Student: The target is a secretion system C-terminal sorting domain-containing protein from Aequorivita, possibly just one domain of it: MADLAGVNDNALANFSLSPNPASGRVNINTTVAGEKHVVVYDVLGKQVINTTVAGNELNISSLKAGVYMVSVTQNKVSATKKLIVQ

The starting design is a 68-residue minibinder: SKSKEEIMEKLDKELIKDHPKMQKIRRKLDKMGKGGGKEKKKLEKEFKKLQEKQAKLFKEIEALLASS

Predicted complex (target, then binder):
Amino acid sequence: MADLAGVNDNALANFSLSPNPASGRVNINTTVAGEKHVVVYDVLGKQVINTTVAGNELNISSLKAGVYMVSVTQNKVSATKKLIVQ
Amino acid sequence: SKSKEEIMEKLDKELIKDHPKMQKIRRKLDKMGKGGGKEKKKLEKEFKKLQEKQAKLFKEIEALLASS
Repeated sequence: MADLAGVNDNALANFSLSPNPASGRVNINTTVAGEKHVVVYDVLGKQVINTTVAGNELNISSLKAGVYMVSVTQNKVSATKKLIVQ
Repeated sequence: SKSKEEIMEKLDKELIKDHPKMQKIRRKLDKMGKGGGKEKKKLEKEFKKLQEKQAKLFKEIEALLASS
């Protein structure tokens, strides 16, 4: 159990984004409660959001419609998923 | 429907596989600044290839979503 913590880039348990597609905001769901460091990248790999959220909700109202990559780090464990913004 | 979902899942897996590689190369390039010579050019070429692949995958995703 302890040997698995903080090891893999995609090891966040039950990580999901909902809704997806989303507009205005999106929930970042993980098994463990607490702060999450969130980085969103555009098609060019440029960081367009880099923030820490205390709960589950990320404000994406600044993003144009399109496809993005969302990387979330929590308790030294991280994972990445695609986000579709409408 | 289910066929679109299967295609989307495959595209997602490719994006997720390559994303860490791209970010690692980006960080290396940022540290090298303007000079860097041969090593920098090699990394820029690799990053560009990954960026082009990501752009193609994004276009495929957009096309799939638009084909309603």

How does it sit?

Tutor: Every structure and binding change here comes from computational prediction, not measurement. Two binder helices lie against the target's strands and a loop containing L44 and G45. On helix 1, D12 forms a salt bridge with target K82, L15 rests against target M69 and K82, and H19 and Q23 meet target Y41. On helix 2, Q51 and Q54 hydrogen-bond to the target backbone, while F58, I61, E62 and L65 cover a largely hydrophobic patch including target V43, V67 and I84. This design is our first baseline.

Student: Do D to H at position 12, L to Y at position 15 and I to L at position 61 weaken binding?

Tutor: Yes, predicted binding is far weaker. All three original residues touch target K82, and the variant has no reliable pose. Removing the charge that pairs with that lysine may contribute, as may crowding from tyrosine.

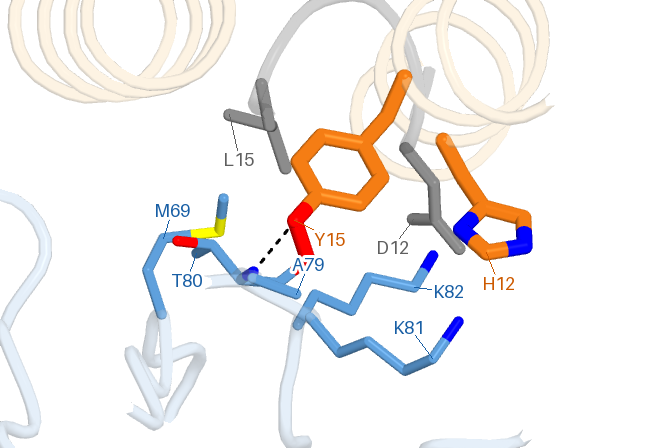
D to H at position 12 and L to Y at position 15, with old side chains gray, new ones orange, and target residues including M69 and K82 blue. The close-ups each come from a single predicted structure, whose polar contacts are dashed; the text counts only contacts that most of the models share.

Student: Are I to E at position 16 and L to F at position 65 a gain or a loss?

Tutor: Seemingly neither; the prediction is a wash, so the baseline stays. On helix 1, I16 only grazes the target, whereas E16 makes a salt bridge with target K81. F65 keeps target I84 and adds P21, while binder H19 loses a hydrogen bond to target S71. New contacts need not improve a design.

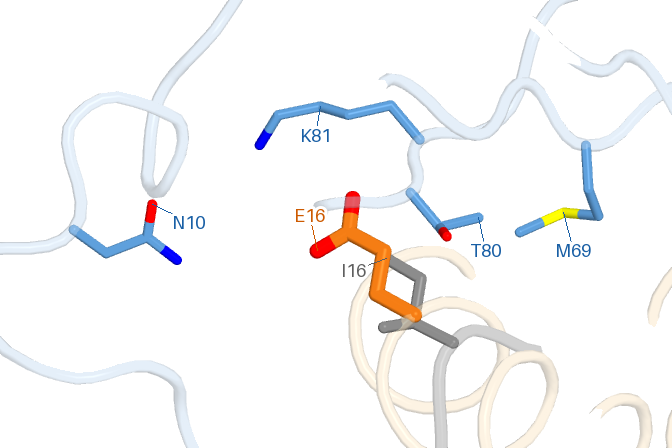
I to E at position 16, with target N10, M69, T80 and K81.

Student: What's the likely effect of E to Q at position 6, I to V at position 16 and F to A at position 58?

Tutor: Likely a gain in predicted binding, and this becomes the baseline. Position 6 stays off the interface, while V16 settles against target M69 and T80. A58 keeps only V67 from the broad target patch that F58 covers. Binder Q54 trades its hydrogen bonds for packing against target V43, and binder I61 reaches target I84. Smaller side chains may let the helices seat better, though no replacement is tested alone.

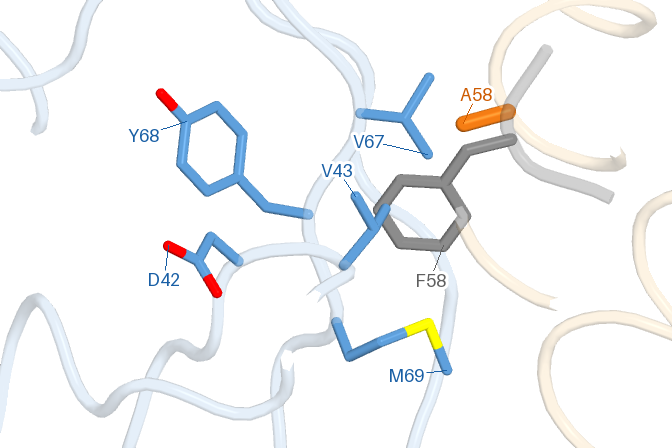
F to A at position 58, with target V43, V67, Y68 and M69.

Student: If we swap in L to P at position 15 and Q to Y at position 54, does the binder hold on any differently?

Tutor: Yes, it is predicted to lose hold badly. L15 normally lies against target M69 and K82, and Q54 against target V43, but no dependable pose remains. Proline may disrupt helix 1, although the bulky tyrosine could also matter.

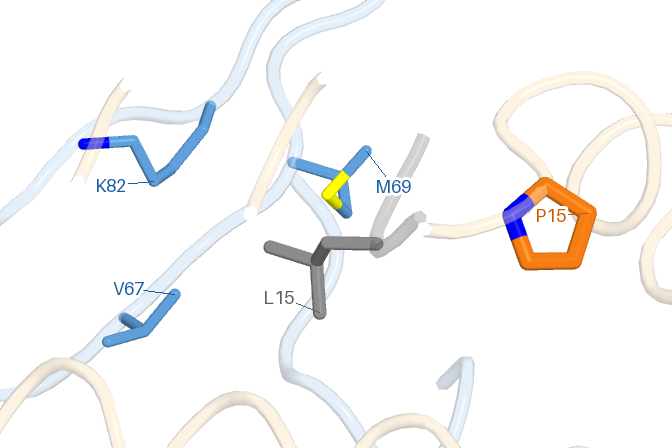
L to P at position 15, overlaid on the baseline pose, with target V67, M69 and K82.

Student: Tell me whether H to F at position 19, F to H at position 47 and L to K at position 65 leave binding better or worse than the baseline.

Tutor: Worse, as modelled. F19 retains target Y41, M69 and T80 but cannot hydrogen-bond to S71. On helix 2, position 47 loses a faint touch with target L44, and K65 adds target P21 to I84. Binder M22 also moves against target L44. The contacts give no clear cause, since the S71 bond also disappears in the second trial without net cost.

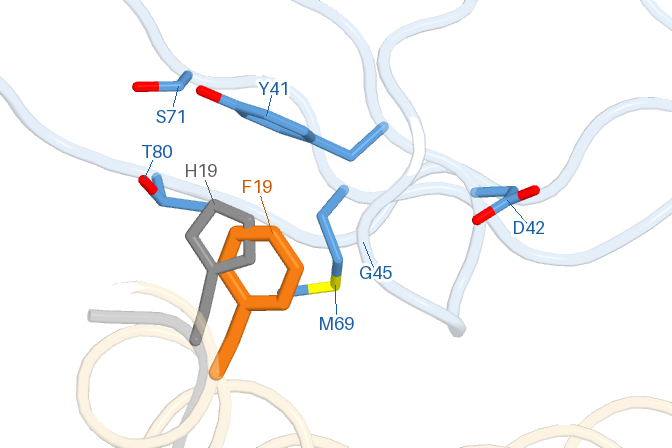
H to F at position 19, with target Y41, M69, S71 and T80.

Student: Would M to I at position 22 and A to K at position 55 make a stronger or a weaker candidate?

Tutor: Stronger, the prediction suggests, and both join the baseline. Position 22 on helix 1 still only brushes the target loop. On helix 2, A55 skims target V43, whereas K55 lies against target L44, plausibly using its long hydrocarbon stem. Binder R26 gains packing against target G45, and binder V16 exchanges target M69 for K81. Either replacement could be responsible.

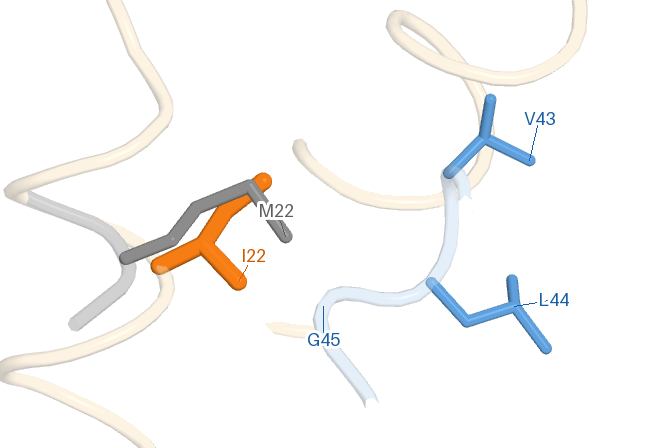
M to I at position 22, with target V43, L44 and G45.

Student: Do H to D at position 19 and R to M at position 26 weaken binding?

Tutor: Yes, severely in the prediction, with no trustworthy pose. In the baseline, H19 contacts target Y41 and M69, and R26, further along helix 1, hydrogen-bonds to the backbone of target L44 and G45. Charged aspartate probably suits that aromatic and hydrophobic surface poorly, and methionine's side chain cannot donate those bonds.

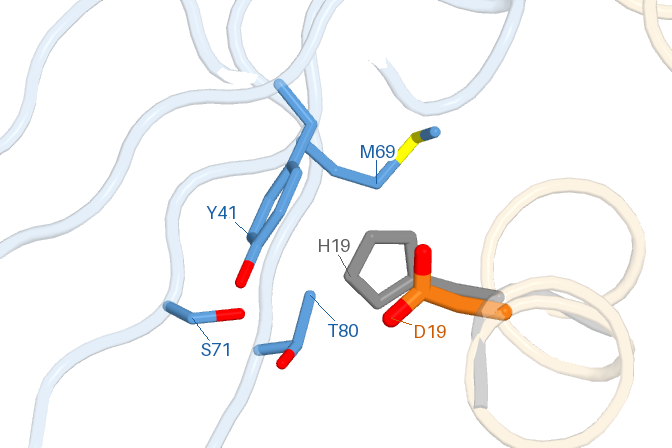
H to D at position 19, overlaid on the baseline pose, with target Y41, M69, S71 and T80.

Student: In your view, are I to V at position 22 and R to P at position 26 a gain or a loss?

Tutor: Seemingly a large loss in computed binding. V22 remains marginal, but P26 gives up arginine's hold on the target loop. Binder Q23 also loses its baseline hydrogen bond to the backbone of target G45, and binder V16 leaves target T80 and K81. Such scattered losses suggest that proline disturbs helix 1.

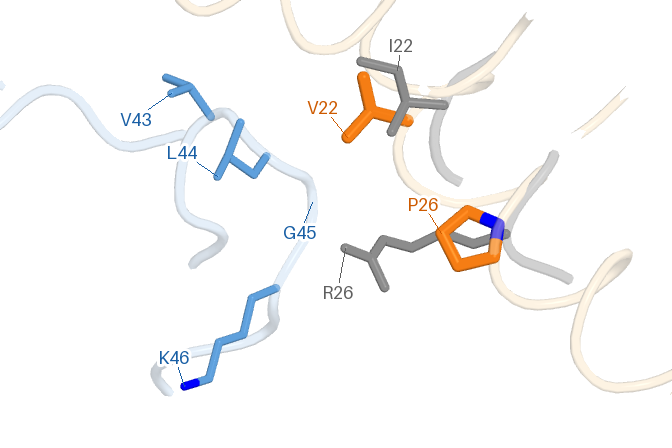
R to P at position 26 and I to V at position 22, with target V43, L44, G45 and K46.

Student: What's the likely effect of R to A at position 26 and L to F at position 65?

Tutor: Likely a steep drop in predicted binding. A26 no longer reaches target L44 or G45, while F65 again adds target P21 to I84. Because F65 appears earlier in a neutral trial, the shortened side chain at position 26 is the likelier cause.

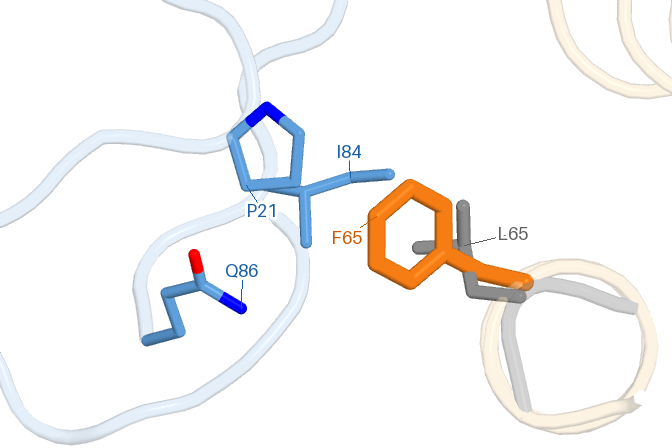
L to F at position 65, with target P21, I84 and Q86.

Student: With M to E at position 8 and Q to F at position 23, does the binder hold on differently?

Tutor: Yes, its modelled hold is far poorer. On helix 1, E8 turns a glancing contact with target K82 into a salt bridge. F23 keeps target Y41 but loses the hydrogen bond to G45, and binder V16 shifts from target K81 to M69. Glutamine's amide may supply something that an aromatic ring cannot.

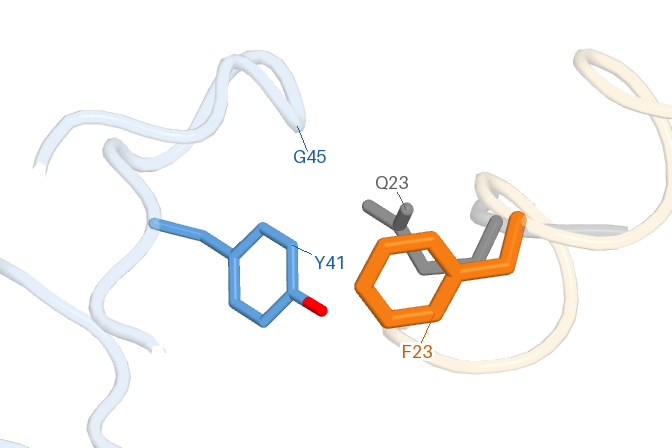
Q to F at position 23, with target Y41 and G45.

Student: Do M to F at position 8 and Q to T at position 23 leave binding better or worse than the baseline?

Tutor: Much worse, by prediction. F8 has no lasting target contact, and binder V16 trades target T80 and K81 for M69. T23 still meets target Y41 but misses G45. Threonine is polar but shorter than glutamine, so reach may matter, although both trials also alter position 8.

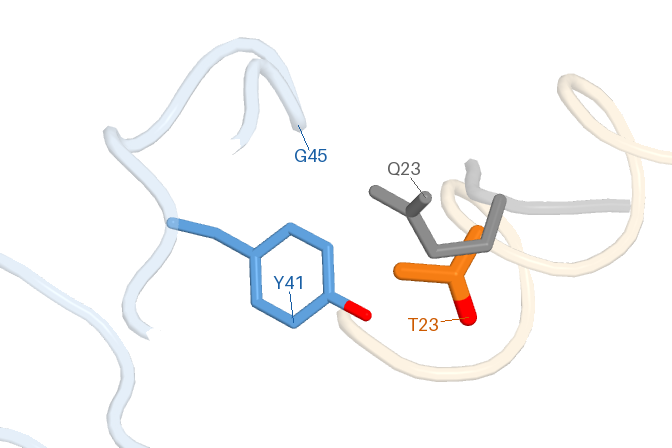
Q to T at position 23, with target Y41 and G45.

Student: Would R to I at position 26 and L to I at position 65 make a stronger or a weaker candidate?

Tutor: Neither; predicted binding seems equivalent, and the baseline stands. I65 meets target I84 as leucine does. I26 loses the backbone hydrogen bonds but stays against target G45. Set beside alanine and proline, this suggests that touching the loop matters more than arginine's charge.

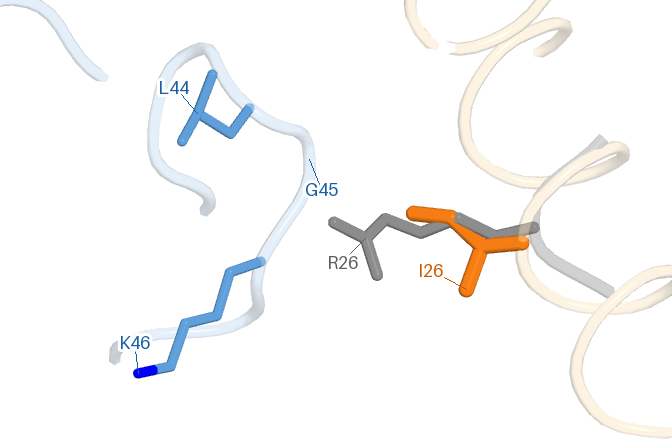
R to I at position 26, with target L44, G45 and K46.

Student: Do L to S at position 15 and Q to W at position 54 weaken binding?

Tutor: Yes, predicted binding falls sharply, and no convincing pose emerges. Small, polar serine probably cannot replace leucine against target M69 and K82, while tryptophan may crowd target V43, where glutamine fits.

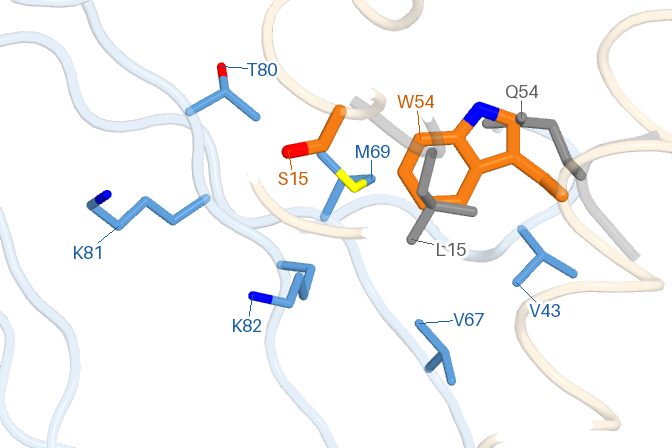
L to S at position 15 and Q to W at position 54, with target V43, V67, M69 and K82.

Student: Would you call M to L at position 8 and A to G at position 58 a gain or a loss?

Tutor: Seemingly a heavy loss in modelled binding. L8 drops a faint contact with target K82, G58 only skims the target V67 that alanine rests on, and binder V16 leaves target K81. These changes look small for the outcome; glycine may also destabilize helix 2.

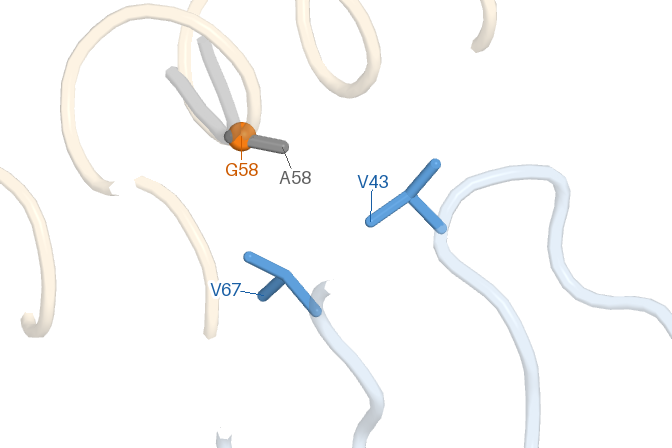
A to G at position 58, with target V43 and V67.

Student: What's the likely effect of L to Q at position 15, Q to P at position 23 and A to S at position 58?

Tutor: Likely a large loss in computed binding. Q15 keeps target M69 but loses K82, P23 lacks the bond to target G45, and S58 moves from target V67 to V43. Binder H19 gains target D42 and V43, but binder V16, R26 and I61 each lose packing. Added polarity and a helical proline are both plausible causes.

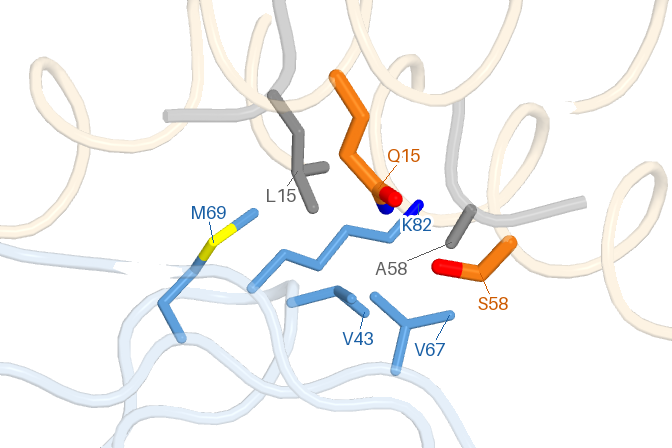
L to Q at position 15 and A to S at position 58, with target V43, V67, M69 and K82.

Student: If we swap in L to F at position 15, Q to F at position 54 and E to A at position 62, does the hold change?

Tutor: Yes, it is expected to loosen greatly. F15 keeps target M69 but leaves K82 for V43, V67 and Y68. F54 hardly reaches target V43, and A62 loses target V67. Binder M8 and H19 gain contacts, while binder V16 loses packing and Q23 its hydrogen bond. The larger ring at position 15 may push helix 1 out of place.

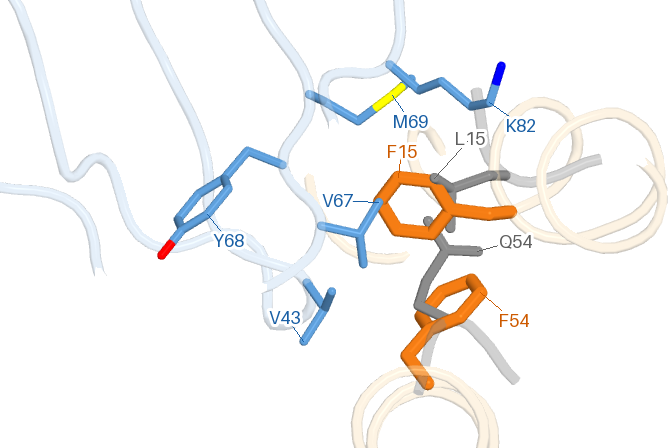
L to F at position 15 and Q to F at position 54, with target V43, V67, Y68, M69 and K82.

Student: Tell me whether L to D at position 15 and F to Y at position 47 leave binding better or worse.

Tutor: Far worse in the prediction, with no settled pose. F47 only brushes target L44, so suspicion falls on position 15. Although target K82 is nearby, aspartate probably cannot replace leucine's hydrophobic fit against it and M69.

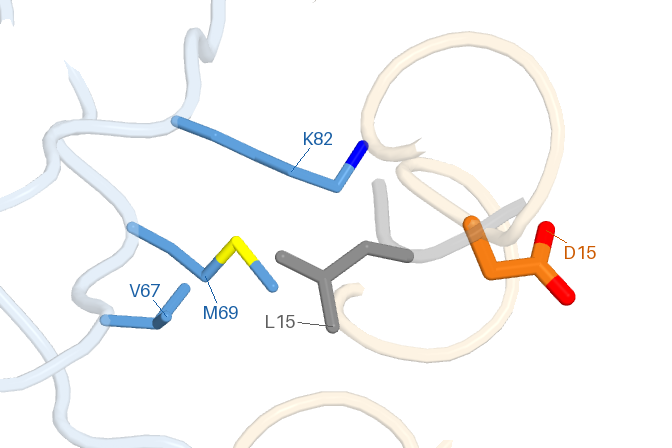
L to D at position 15, with target V67, M69 and K82.

Student: Would E to L at position 62 and L to D at position 65 make a stronger or a weaker candidate?

Tutor: Stronger, it seems from the prediction, and both enter the baseline. Position 62 still meets target V67, and position 65 target I84, while binder V16 and R26 lose packing against target K81 and G45 respectively. Leucine may suit valine better than glutamate does, but the contacts alone don't explain the gain.

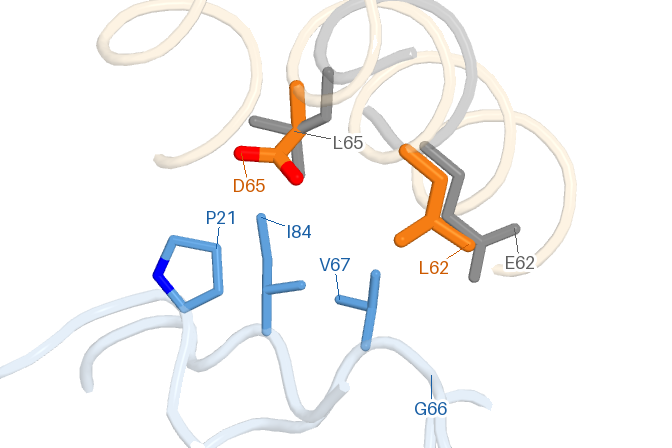
E to L at position 62 and L to D at position 65, with target P21, G66, V67 and I84.

Student: Which design is best overall?

Tutor: That one, predicted to bind far better than the start: SKSKEQIMEKLDKELVKDHPKIQKIRRKLDKMGKGGGKEKKKLEKEFKKLQEKQKKLAKEILALDASS

It carries Q6, V16 and A58 from the third trial, I22 and K55 from the sixth, and L62 and D65 from the last.

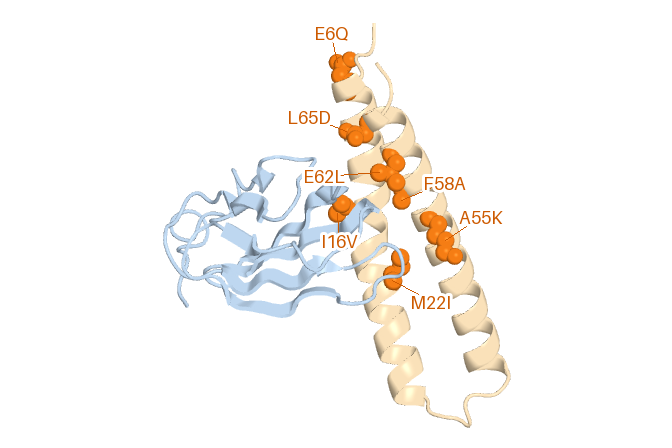
The whole final complex, with the target pale blue, the binder pale orange, and side chains that differ from the start as orange spheres.

Student: So what does this target want from a binder?

Tutor: Since the replacements come in groups, individual roles are inferred. On helix 1, the predictions favor acidic D12 beside target K82, leucine at position 15 against target M69 and K82, and histidine at position 19 against target Y41 and M69. They also favor engaging the target loop at G45, through glutamine's hydrogen bond at position 23 and a side chain that reaches it from position 26, such as arginine or isoleucine.

On helix 2, they favor Q51, Q54 and K55 along target V43 and L44, a small alanine at position 58, and aliphatic I61 and L62 over target V67. Position 65 meets target I84 with varied chemistry and seems permissive.

The predictions argue against proline or glycine at the helical sites tried, polar or aromatic residues at position 15, aspartate at position 19, and aromatics at position 54. An extra salt bridge or a bigger side chain is no guarantee of better predicted binding.